# Antibody Fv variants against a Balneolaceae ribonuclease P protein

The target is the protein component of ribonuclease P, a tRNA-processing enzyme, from Balneolaceae. The binding site covers β-strands and neighboring helices and loops, and mixes hydrophobic, polar and charged side chains. All structures and binding effects described here are computed, not measured.

Target sequence: MREKEPSNHTDSPDRRFTLSKSHILRGRRNFEELFSSSSLLTSKEVNLRYRTYPNADKNVLVGFIAPKKIGNAVKRIRTKRLLREAYRLNQHIITELPEITEMGLHYVFMAKHANLTFDMAERSVTDLLKQLRSTLTSKPSPI

Starting Fv: VH: QITLKESGPTLVKPTQTLTLTCTFSGFSLSDKGYAVSWIRQPPGKALEWLALITGFDAKDNNPSLKSRLTVTKDTSKNQVVLTMTNMDPVDTATYYCARSINNYGFDYWGQGTLVTVSS VL: DIQMTQSPSSLSTSVGDRVTITCRASQGIYFGLAWYQQKPGKAPKLLIYEASKLQSGVASRFSGSGSGTDFTFTISSLQPEDVATYFCQQYFDTPFTFGQGTKLEIK

Computed backbone of the complex, before any changes:
């Protein structure tokens, strides 16, 4: 029986794809705080609201909203699951940035409609994460 | 100082395509915190948001009109262009372009241009 | 789409009076609401954003309050130059939507 050659290359890097409950934005106060002074980013199927905090103790927390306007409870639950899965597989775009280790970040994906395929959700979520990365890695404009 | 100005035809025949240009100064869409929107107001009626474009090339359209609207930008010229197909007399309105910072309303507006659609 | 219902549709009152205009959203929008003033033949002017924050250069007699679905715009002491139509607008989610407007006149 030949030994399997150990691979010096993996097809799957040591990238984490888990999304635990501790990384989910929860609680009415946290949502009210986010929405009182948040920025909006847009994509074809999904919108994103986000807020940065100077205190890293706020952590990096993600939320998912399927508004009532997009359909009944079954459609909304499916849509939130699709958004969560799209984020889970692509979260590295944000979570691997060195900039976020020194700040808090709360962000919420908001579906525009219920008839999403996973590919549509993934493209929109990835686009929004890239927009957010660009914002987090550039200097803020003066007001 | 921040200014925006709408330009384009003031009279359009039904079924024709409207093209309006917003030229602005005092800010740039190369700064990713800004967006430019198109909003219209039929005479004596409520404002209706039509579309936006951001510094990220992100675009969004009012779904009631989505197949008729195209928005583009030329960042080097500080211009945003609205194209609206298949014009109808009910589309007669004053058309505005306006700036926003992503978490606020529209803080700067152009003076508007009245577009009349009639045969 | 989020409908914004504004009340009253018109209002006639006297200089120095307190003016109150309300706006109701068809769903919760947290604080994502702005108030505008529009005079005839002119573009809207932003007065209030985030439901209650006064835009730079706007007189302190203008104020806003509320969150969620119910919002109030107030002029504490009406001045002659305040004759205009006033609109609320939500920017919580696209499409952004406006109230029908309140036409304010001095009797």
């Amino acid at each position: 029986m030949r030994e399997k050659e150990p691979s010096n290359h993996t097809d799957s890097p040591d990238r984490r794809f888990t999304l635990s409950k501790s990384h989910i934005l929860r609680g009415r106060r946290n949502f009210e705080e986010l929405f009182s002074s948040s920025s909006l980013l847009t994509s074809k199927e999904v919108n994103l609201r986000y807020r940065t905090y100077p205190n890293a103790d706020k952590n990096v927390l993600v939320g998912f909203i399927a508004p009532k306007k997009i359909g009944n409870a079954v459609k909304r639950i499916r849509t939130k699951r699709l958004l969560r899965e799209a984020y889970r597989l692509n979260q590295h775009i944000i979570t691997e940035l060195p900039e976020i280790t020194e700040m808090g970040l709360h962000y919420v994906f908001m579906a525009k409609h219920a008839n999403l395929t996973f590919d549509m959700a993934e493209r929109s979520v990835t686009d929004l994460l890239k927009q957010l990365r660009s914002t987090l890695t550039s200097k803020p404009s003066p007001i | 100082q921040i200014t925006l100005k709408e330009s384009g035809p003031t009279l359009v025949k039904p079924t024709q395509t409207l093209t309006l240009t917003c030229t602005f100064s005092g800010f740039s869409l190369s700064d990713k915190g800004y967006a430019v929107s198109w909003i219209r107001q039929p005479p004596g009626k409520a404002l209706e948001w039509l579309a936006l474009i951001t510094g990220f090339d992100a675009k969004d359209n009012n779904p009631s009109l989505k197949s008729r609207l195209t928005v583009t930008k030329d960042t080097s010229k500080n211009q945003v262009v609205l194209t609206m197909t298949n014009m109808d007399p009910v589309d007669t309105a004053t058309y505005y372009c306006a700036r926003s910072i992503n978490n606020y309303g529209f803080d700067y507006w152009g003076q508007g241009t009245l577009v009349t659609v009639s045969s | 789409d989020i409908q914004m219902t504004q009340s009253p549709s018109s209002l006639s009152t006297s200089v120095g009076d307190r003016v109150t205009i309300t706006c109701r959203a068809s769903q919760g929008i947290y604080f994502g609401l702005a108030w505008y003033q529009q005079k005839p033949g002119k573009a809207p002017k932003l007065l209030i954003y985030e439901a209650s924050k006064l835009q730079s250069g706007v007189a302190s007699r203008f104020s806003g309050s509320g969150s969620g679905t119910d919002f109030t715009f107030t002029i504490s002491s009406l001045q002659p130059e305040d004759v205009a139509t006033y609109f609320c607008q939500q920017y919580f989610d696209t499409p952004f939507t406006f109230g029908q407007g309140t036409k304010l006149e001095i009797k």

Binder residues carry HC (heavy chain) or LC (light chain), and all others belong to the target. Numbering is sequential along each chain. The baseline is the best design so far, initially the starting Fv.

## Round 1. LC positions 30 and 50

Grafting LC p.Tyr30Leu and LC p.Glu50Asn onto the baseline loosens its predicted grip on the target. LC Tyr30, in CDR-L1, lies against helical residues Phe31, Glu32 and Phe35, while LC Glu50, in CDR-L2, only grazes Ser36 and Ser37. Leucine may cover the helix less well, but the variant cannot be placed reliably and the two effects cannot be separated.

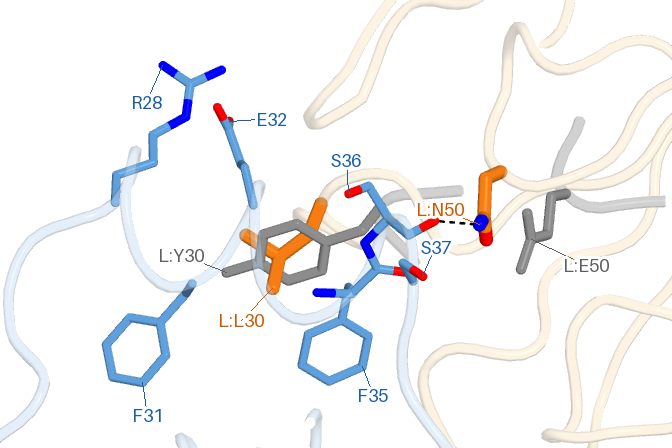
LC p.Tyr30Leu and LC p.Glu50Asn near target Phe31, Glu32, Phe35 and Ser37, with old side chains gray, new ones orange and target residues blue. Here and below, any dashes link polar atoms that lie close in one sampled model; the text counts only contacts that most of the models share.

## Round 2. LC positions 30 and 93

Relative to the baseline, LC p.Tyr30Arg with LC p.Asp93Thr is predicted to disfavor complex formation. LC Asp93, in CDR-L3, hydrogen-bonds to Asn47, forms a salt bridge with Lys69 and touches Met110. Threonine removes that charge, while arginine replaces the ring facing the helix. Either could be responsible, and no dependable bound structure emerges.

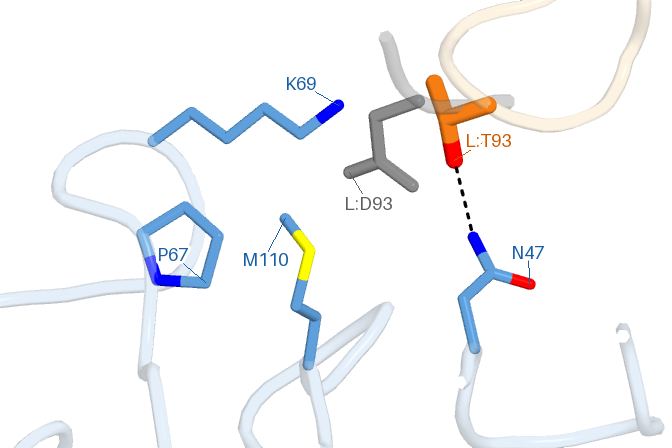
LC p.Asp93Thr with target Asn47, Pro67, Lys69 and Met110.

## Round 3. LC positions 31 and 92

Together, LC p.Phe31Gln and LC p.Phe92Ile reduce predicted affinity. In the baseline, LC Phe31 rests on Ser36, and LC Phe92 on Phe35 and Met110. Lost aromatic surface is a plausible cause, although the variant's binding geometry is uncertain.

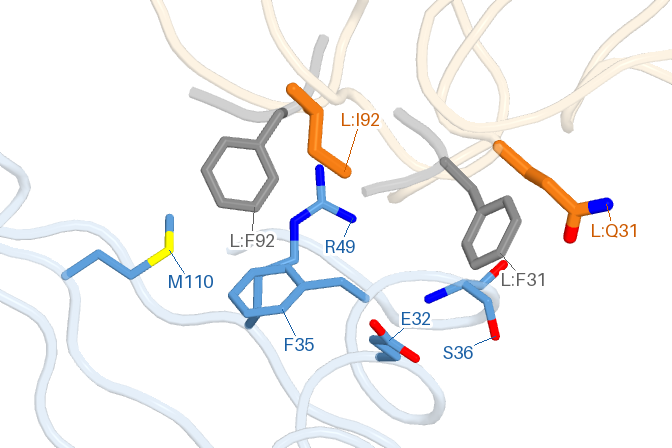
LC p.Phe31Gln and LC p.Phe92Ile with target Phe35, Ser36, Arg49 and Met110.

## Round 4. LC positions 31 and 93

The combination of LC p.Phe31Leu and LC p.Asp93Asn underperforms the baseline in the predictions. Leucine removes the ring over Ser36, and asparagine keeps aspartate's shape without the charge that pairs with Lys69. The new contacts are unresolved, and the starting Fv remains the baseline.

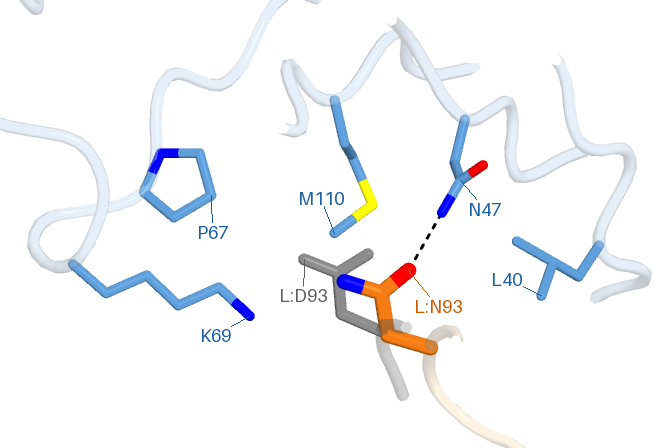
LC p.Asp93Asn with target Leu40, Asn47, Lys69 and Met110.

## Round 5. HC position 33

Introducing HC p.Gly33Arg improves the modelled grip on the target. This CDR-H1 glycine has no persistent target contact, whereas arginine reaches the C-terminal Ile143. LC Phe31 also gains packing against Glu32. The long side chain may extend the interface, and replacing glycine may stiffen the loop. The variant becomes the baseline.

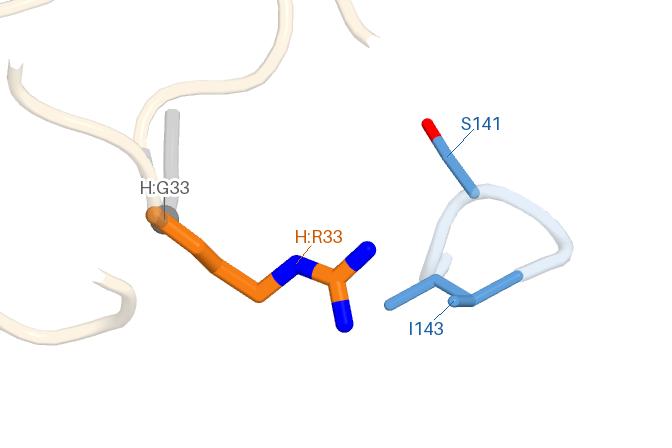
HC p.Gly33Arg with target Ser141 and Ile143.

## Round 6. HC position 104

Compared with the baseline, HC p.Tyr104Gln seems to leave predicted complex formation about the same. The CDR-H3 tyrosine lies against Ser38 and hydrogen-bonds to its backbone, while glutamine holds no lasting contact. This suggests that tyrosine contributes little net benefit here. The mutation is not carried forward.

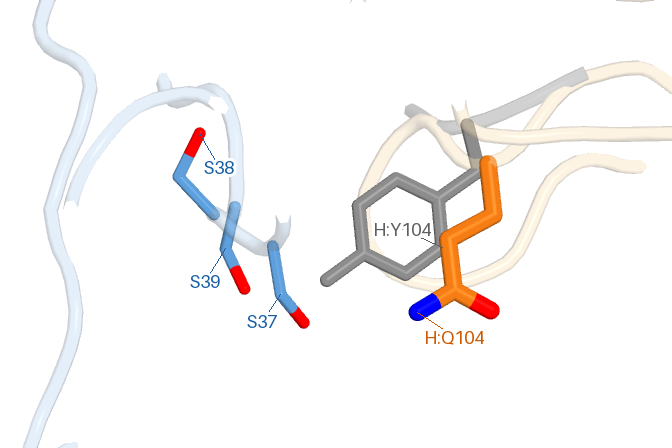
HC p.Tyr104Gln with target Ser37, Ser38 and Ser39.

## Round 7. LC position 92

The LC p.Phe92Val mutation sharply reduces predicted affinity. The phenylalanine ring spans Phe35 and Met110, a hydrophobic patch that short, β-branched valine probably cannot cover, and the variant has no reliable bound orientation. This single change shows that the position matters, consistent with the isoleucine variant of round 3.

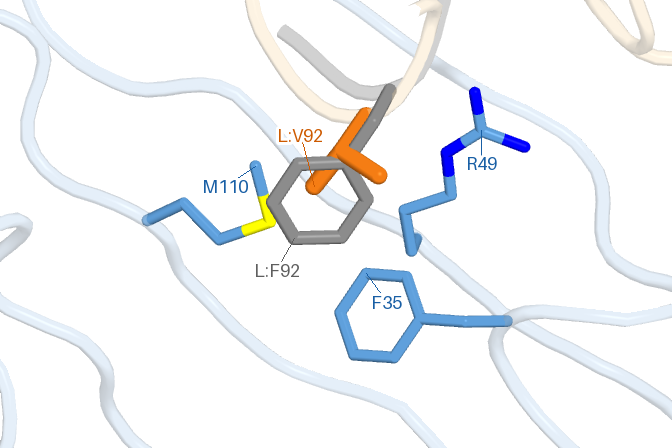
LC p.Phe92Val with target Phe35, Arg49 and Met110.

## Round 8. LC positions 91 and 93

The pairing of LC p.Tyr91Arg and LC p.Asp93Glu is computed to fall far below the baseline. LC Tyr91 hydrogen-bonds to Arg49 through its own backbone. Arginine could distort that backbone or repel Arg49, and glutamate could be too long for the polar contacts of LC Asp93. Without a trustworthy complex, neither explanation can be singled out.

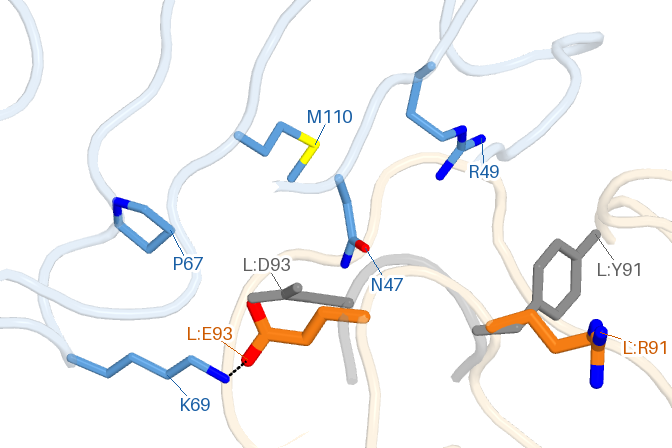
LC p.Tyr91Arg and LC p.Asp93Glu with target Asn47, Arg49, Lys69 and Met110.

## Round 9. HC position 56 and LC position 31

Grafting HC p.Phe56Leu and LC p.Phe31Tyr onto the baseline tightens its predicted hold. In CDR-H2, HC Phe56 contacts Leu41, Gln131 and Ser134, and leucine keeps only Gln131. Packing at LC position 31 narrows from Glu32, Phe35 and Ser36 to Ser36 alone. Meanwhile, HC Lys32 gains a hydrogen bond to Ser134, and HC Asp60 replaces HC Ala58 against Thr42.

The mutated residues' own contacts do not explain the gain, which may reflect a resettling of the interface. Both mutations enter the baseline.

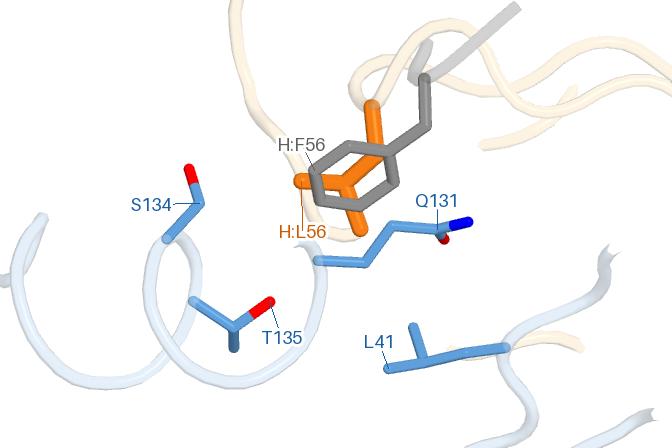
HC p.Phe56Leu with target Leu41, Gln131, Ser134 and Thr135.

## Round 10. LC position 94

Relative to the baseline, LC p.Thr94Ser is expected to disfavor complex formation. Serine preserves the hydrogen bond to Asn47 and the backbone bond to Lys69. However, HC Asn103 loses its bond to the Leu40 backbone, and LC Asp93 its bond to Asn47. Threonine's methyl group may help hold the surrounding loops in place, and threonine stays.

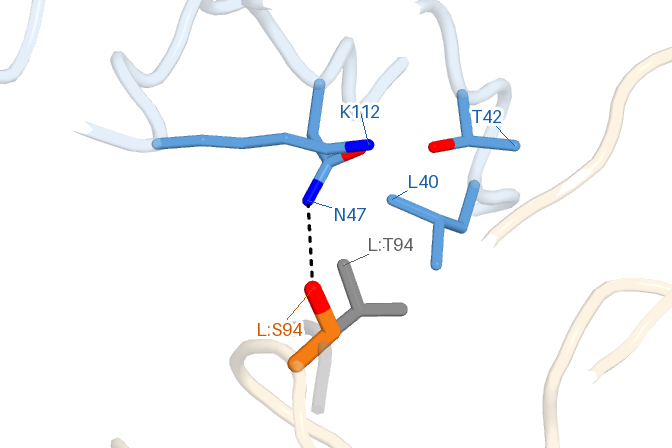
LC p.Thr94Ser with target Leu40, Thr42, Asn47 and Lys112.

## Round 11. LC position 93

The LC p.Asp93Phe mutation enhances predicted affinity. The Asn47 hydrogen bond and Lys69 salt bridge give way to packing against Asn47, Pro67, Lys69, Met110, Ala111 and Lys112. Proline, methionine and the hydrocarbon stems of the lysines apparently offer a surface better suited to a ring than to a carboxylate, which is costly to strip of water.

Elsewhere, HC Asp60 gains a hydrogen bond to Thr42, the LC Thr94 backbone gains one to Asn47, and LC Gln27 meets Lys69. HC Tyr104 and LC Glu50 lose contacts with Ser37. The mutation is kept.

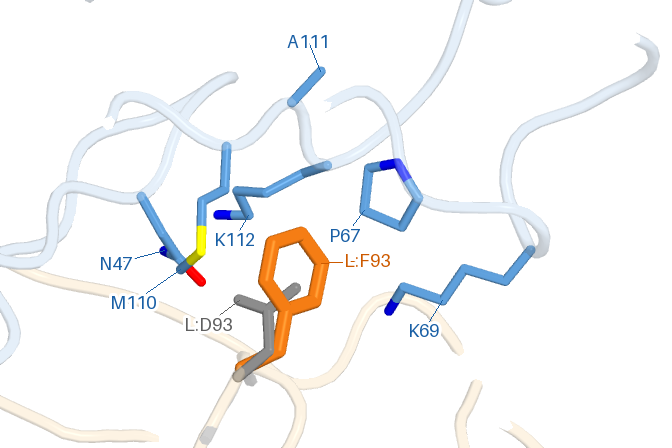
LC p.Asp93Phe with target Asn47, Pro67, Lys69, Met110, Ala111 and Lys112.

## Round 12. HC position 104

The HC p.Tyr104Asn variant is predicted to outperform the baseline. Asparagine gives up packing on Ser38 but keeps the hydrogen bond to its backbone and adds one to Arg49. HC Lys32 also comes to rest on Ser138. The short amide seems to fit between two polar partners that the longer glutamine of round 6 fails to engage. This variant is the new baseline.

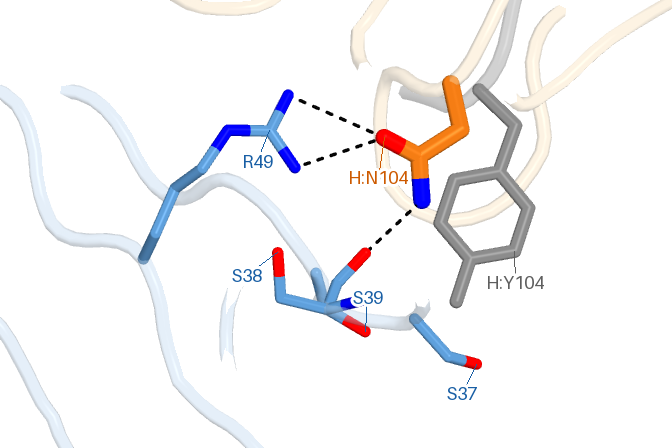
HC p.Tyr104Asn with target Ser37, Ser38, Ser39 and Arg49.

## Round 13. LC position 95

Adding LC p.Pro95Ser to the baseline weakens its modelled grip. Proline only brushes Lys69, serine makes no stable contact, and HC Lys32 leaves Ser138. Proline's value probably lies in constraining CDR-L3, and it is retained.

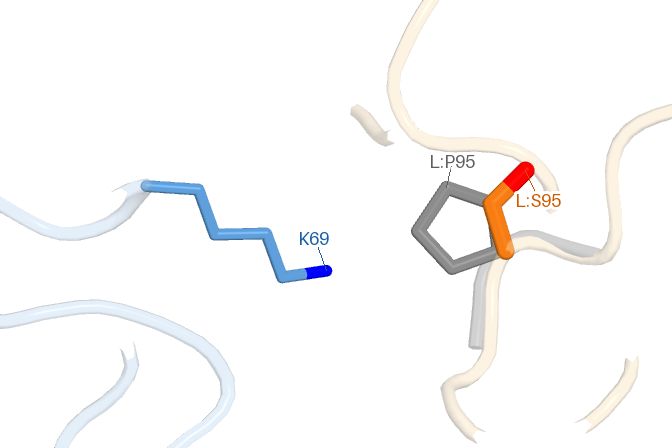
LC p.Pro95Ser with target Lys69.

## Round 14. LC position 94

Against the baseline, LC p.Thr94Leu makes predicted complex formation less favorable. Leucine contacts Leu40 and Thr42 and keeps the backbone bond to Lys69, but both bonds to Asn47 disappear. HC Asp60 loses Thr42 and HC Lys32 loses Ser138, while LC Glu50 picks up Ser37. The added packing apparently does not repay the disrupted polar network, and the mutation is dropped.

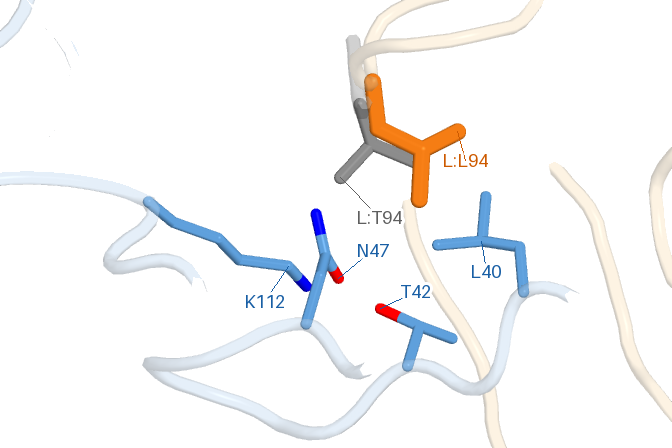
LC p.Thr94Leu with target Leu40, Thr42, Asn47 and Lys112.

## Round 15. LC position 50

The LC p.Glu50Lys mutation is roughly neutral for predicted affinity. Glutamate skims Ser36, Ser37 and Ser38, whereas lysine lies against Ser37 and hydrogen-bonds to it. HC Lys32 loses its Ser138 contact. Tolerance of a charge reversal suggests a peripheral position, and the baseline is unchanged.

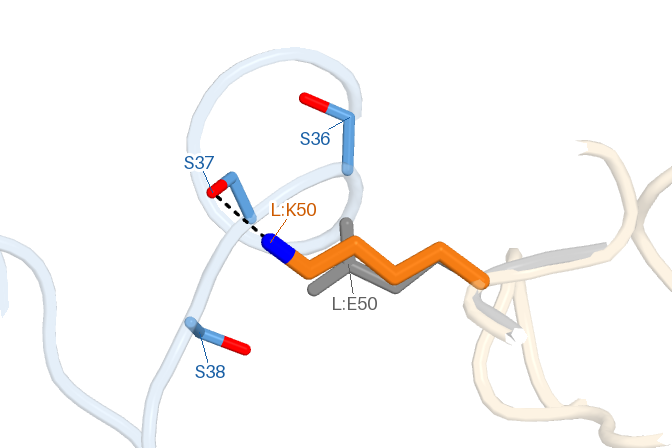
LC p.Glu50Lys with target Ser36, Ser37 and Ser38.

## Round 16. LC position 96

The LC p.Phe96Trp variant trails the baseline in computed binding. Either ring contacts Leu40, but with tryptophan HC Asp60 loses its packing and hydrogen bond with Thr42, and LC Thr94 loses its backbone bond to Asn47. LC Glu50 gains packing on Ser37. The bulkier indole may push neighboring contacts apart, and it is not adopted.

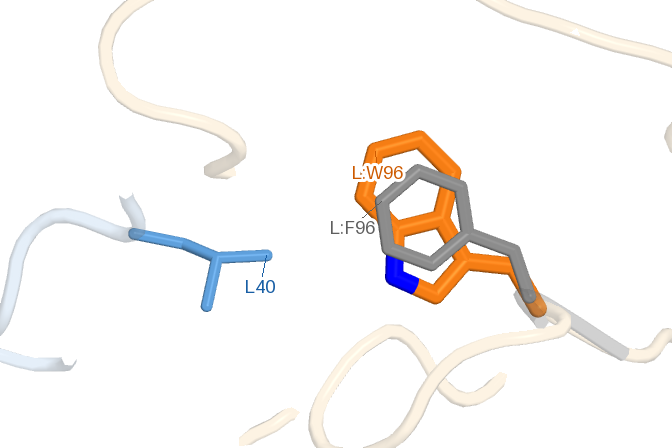
LC p.Phe96Trp with target Leu40.

## Round 17. HC position 104 and LC position 30

Grafting HC p.Asn104Asp and LC p.Tyr30Val onto the baseline greatly loosens its predicted grip. Aspartate, which lacks the amide's hydrogen-bond donor, holds neither Ser38 nor Arg49. Valine keeps Phe35 but no longer reaches Phe31 or Glu32. HC Asn102 also loses its Ser39 packing and its backbone pairing with Leu40, and HC Asp60 its bond to Thr42. Both mutations may contribute, and neither is kept.

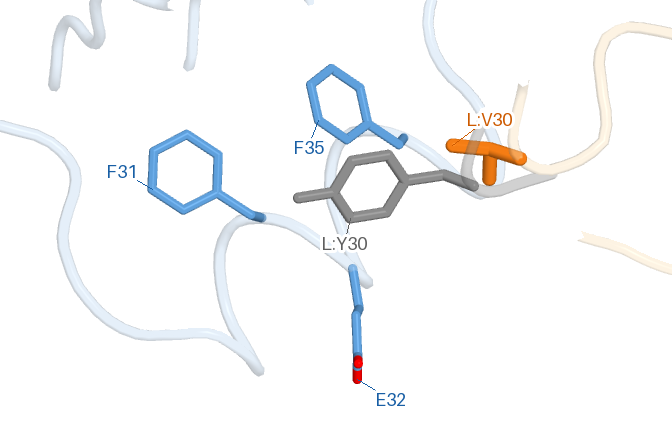
LC p.Tyr30Val with target Phe31, Glu32 and Phe35.

## Final design

The best design is the round 12 variant, carrying HC p.Gly33Arg, HC p.Phe56Leu, HC p.Tyr104Asn, LC p.Phe31Tyr and LC p.Asp93Phe. It is predicted to bind far better than the starting Fv, and its interface is modelled with confidence.

Final Fv: VH: QITLKESGPTLVKPTQTLTLTCTFSGFSLSDKRYAVSWIRQPPGKALEWLALITGLDAKDNNPSLKSRLTVTKDTSKNQVVLTMTNMDPVDTATYYCARSINNNGFDYWGQGTLVTVSS VL: DIQMTQSPSSLSTSVGDRVTITCRASQGIYYGLAWYQQKPGKAPKLLIYEASKLQSGVASRFSGSGSGTDFTFTISSLQPEDVATYFCQQYFFTPFTFGQGTKLEIK

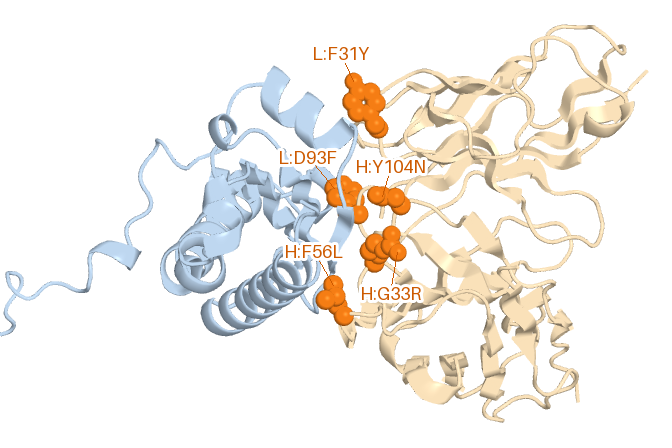
The final complex, with the target pale blue, the binder pale orange and side chains that differ from the start as orange spheres.

## What the target favors

The predictions favor an interface built on CDR-L3, with phenylalanine at LC 92 against Phe35, Arg49 and Met110, at LC 93 against Pro67 and Met110, and at LC 96 against Leu40. At LC 93, aromatic packing does better than a salt bridge despite the nearby lysines. LC Thr94 supplies hydrogen bonds to Asn47 and Lys69, and LC Pro95 probably shapes the loop.

In CDR-H3, they favor a short amide at HC 104 linking Ser38 and Arg49, beside the bonds from HC Asn102 and HC Asn103 to the Leu40 backbone. HC Asp60 engages Thr42 and Lys112, and HC Lys32 engages Ser134. Arginine is preferred to glycine at HC 33, although its Ile143 contact is not evident in the final interface. Support for tyrosines at LC 30 and LC 31 and leucine at HC 56 comes only from paired mutations. LC 50 accepts either charge.

The predictions argue against valine at LC 92, serine or leucine at LC 94, serine at LC 95 and tryptophan at LC 96. Less directly, they also discourage non-aromatic residues at LC 30 and LC 31, arginine at LC 91 and aspartate at HC 104.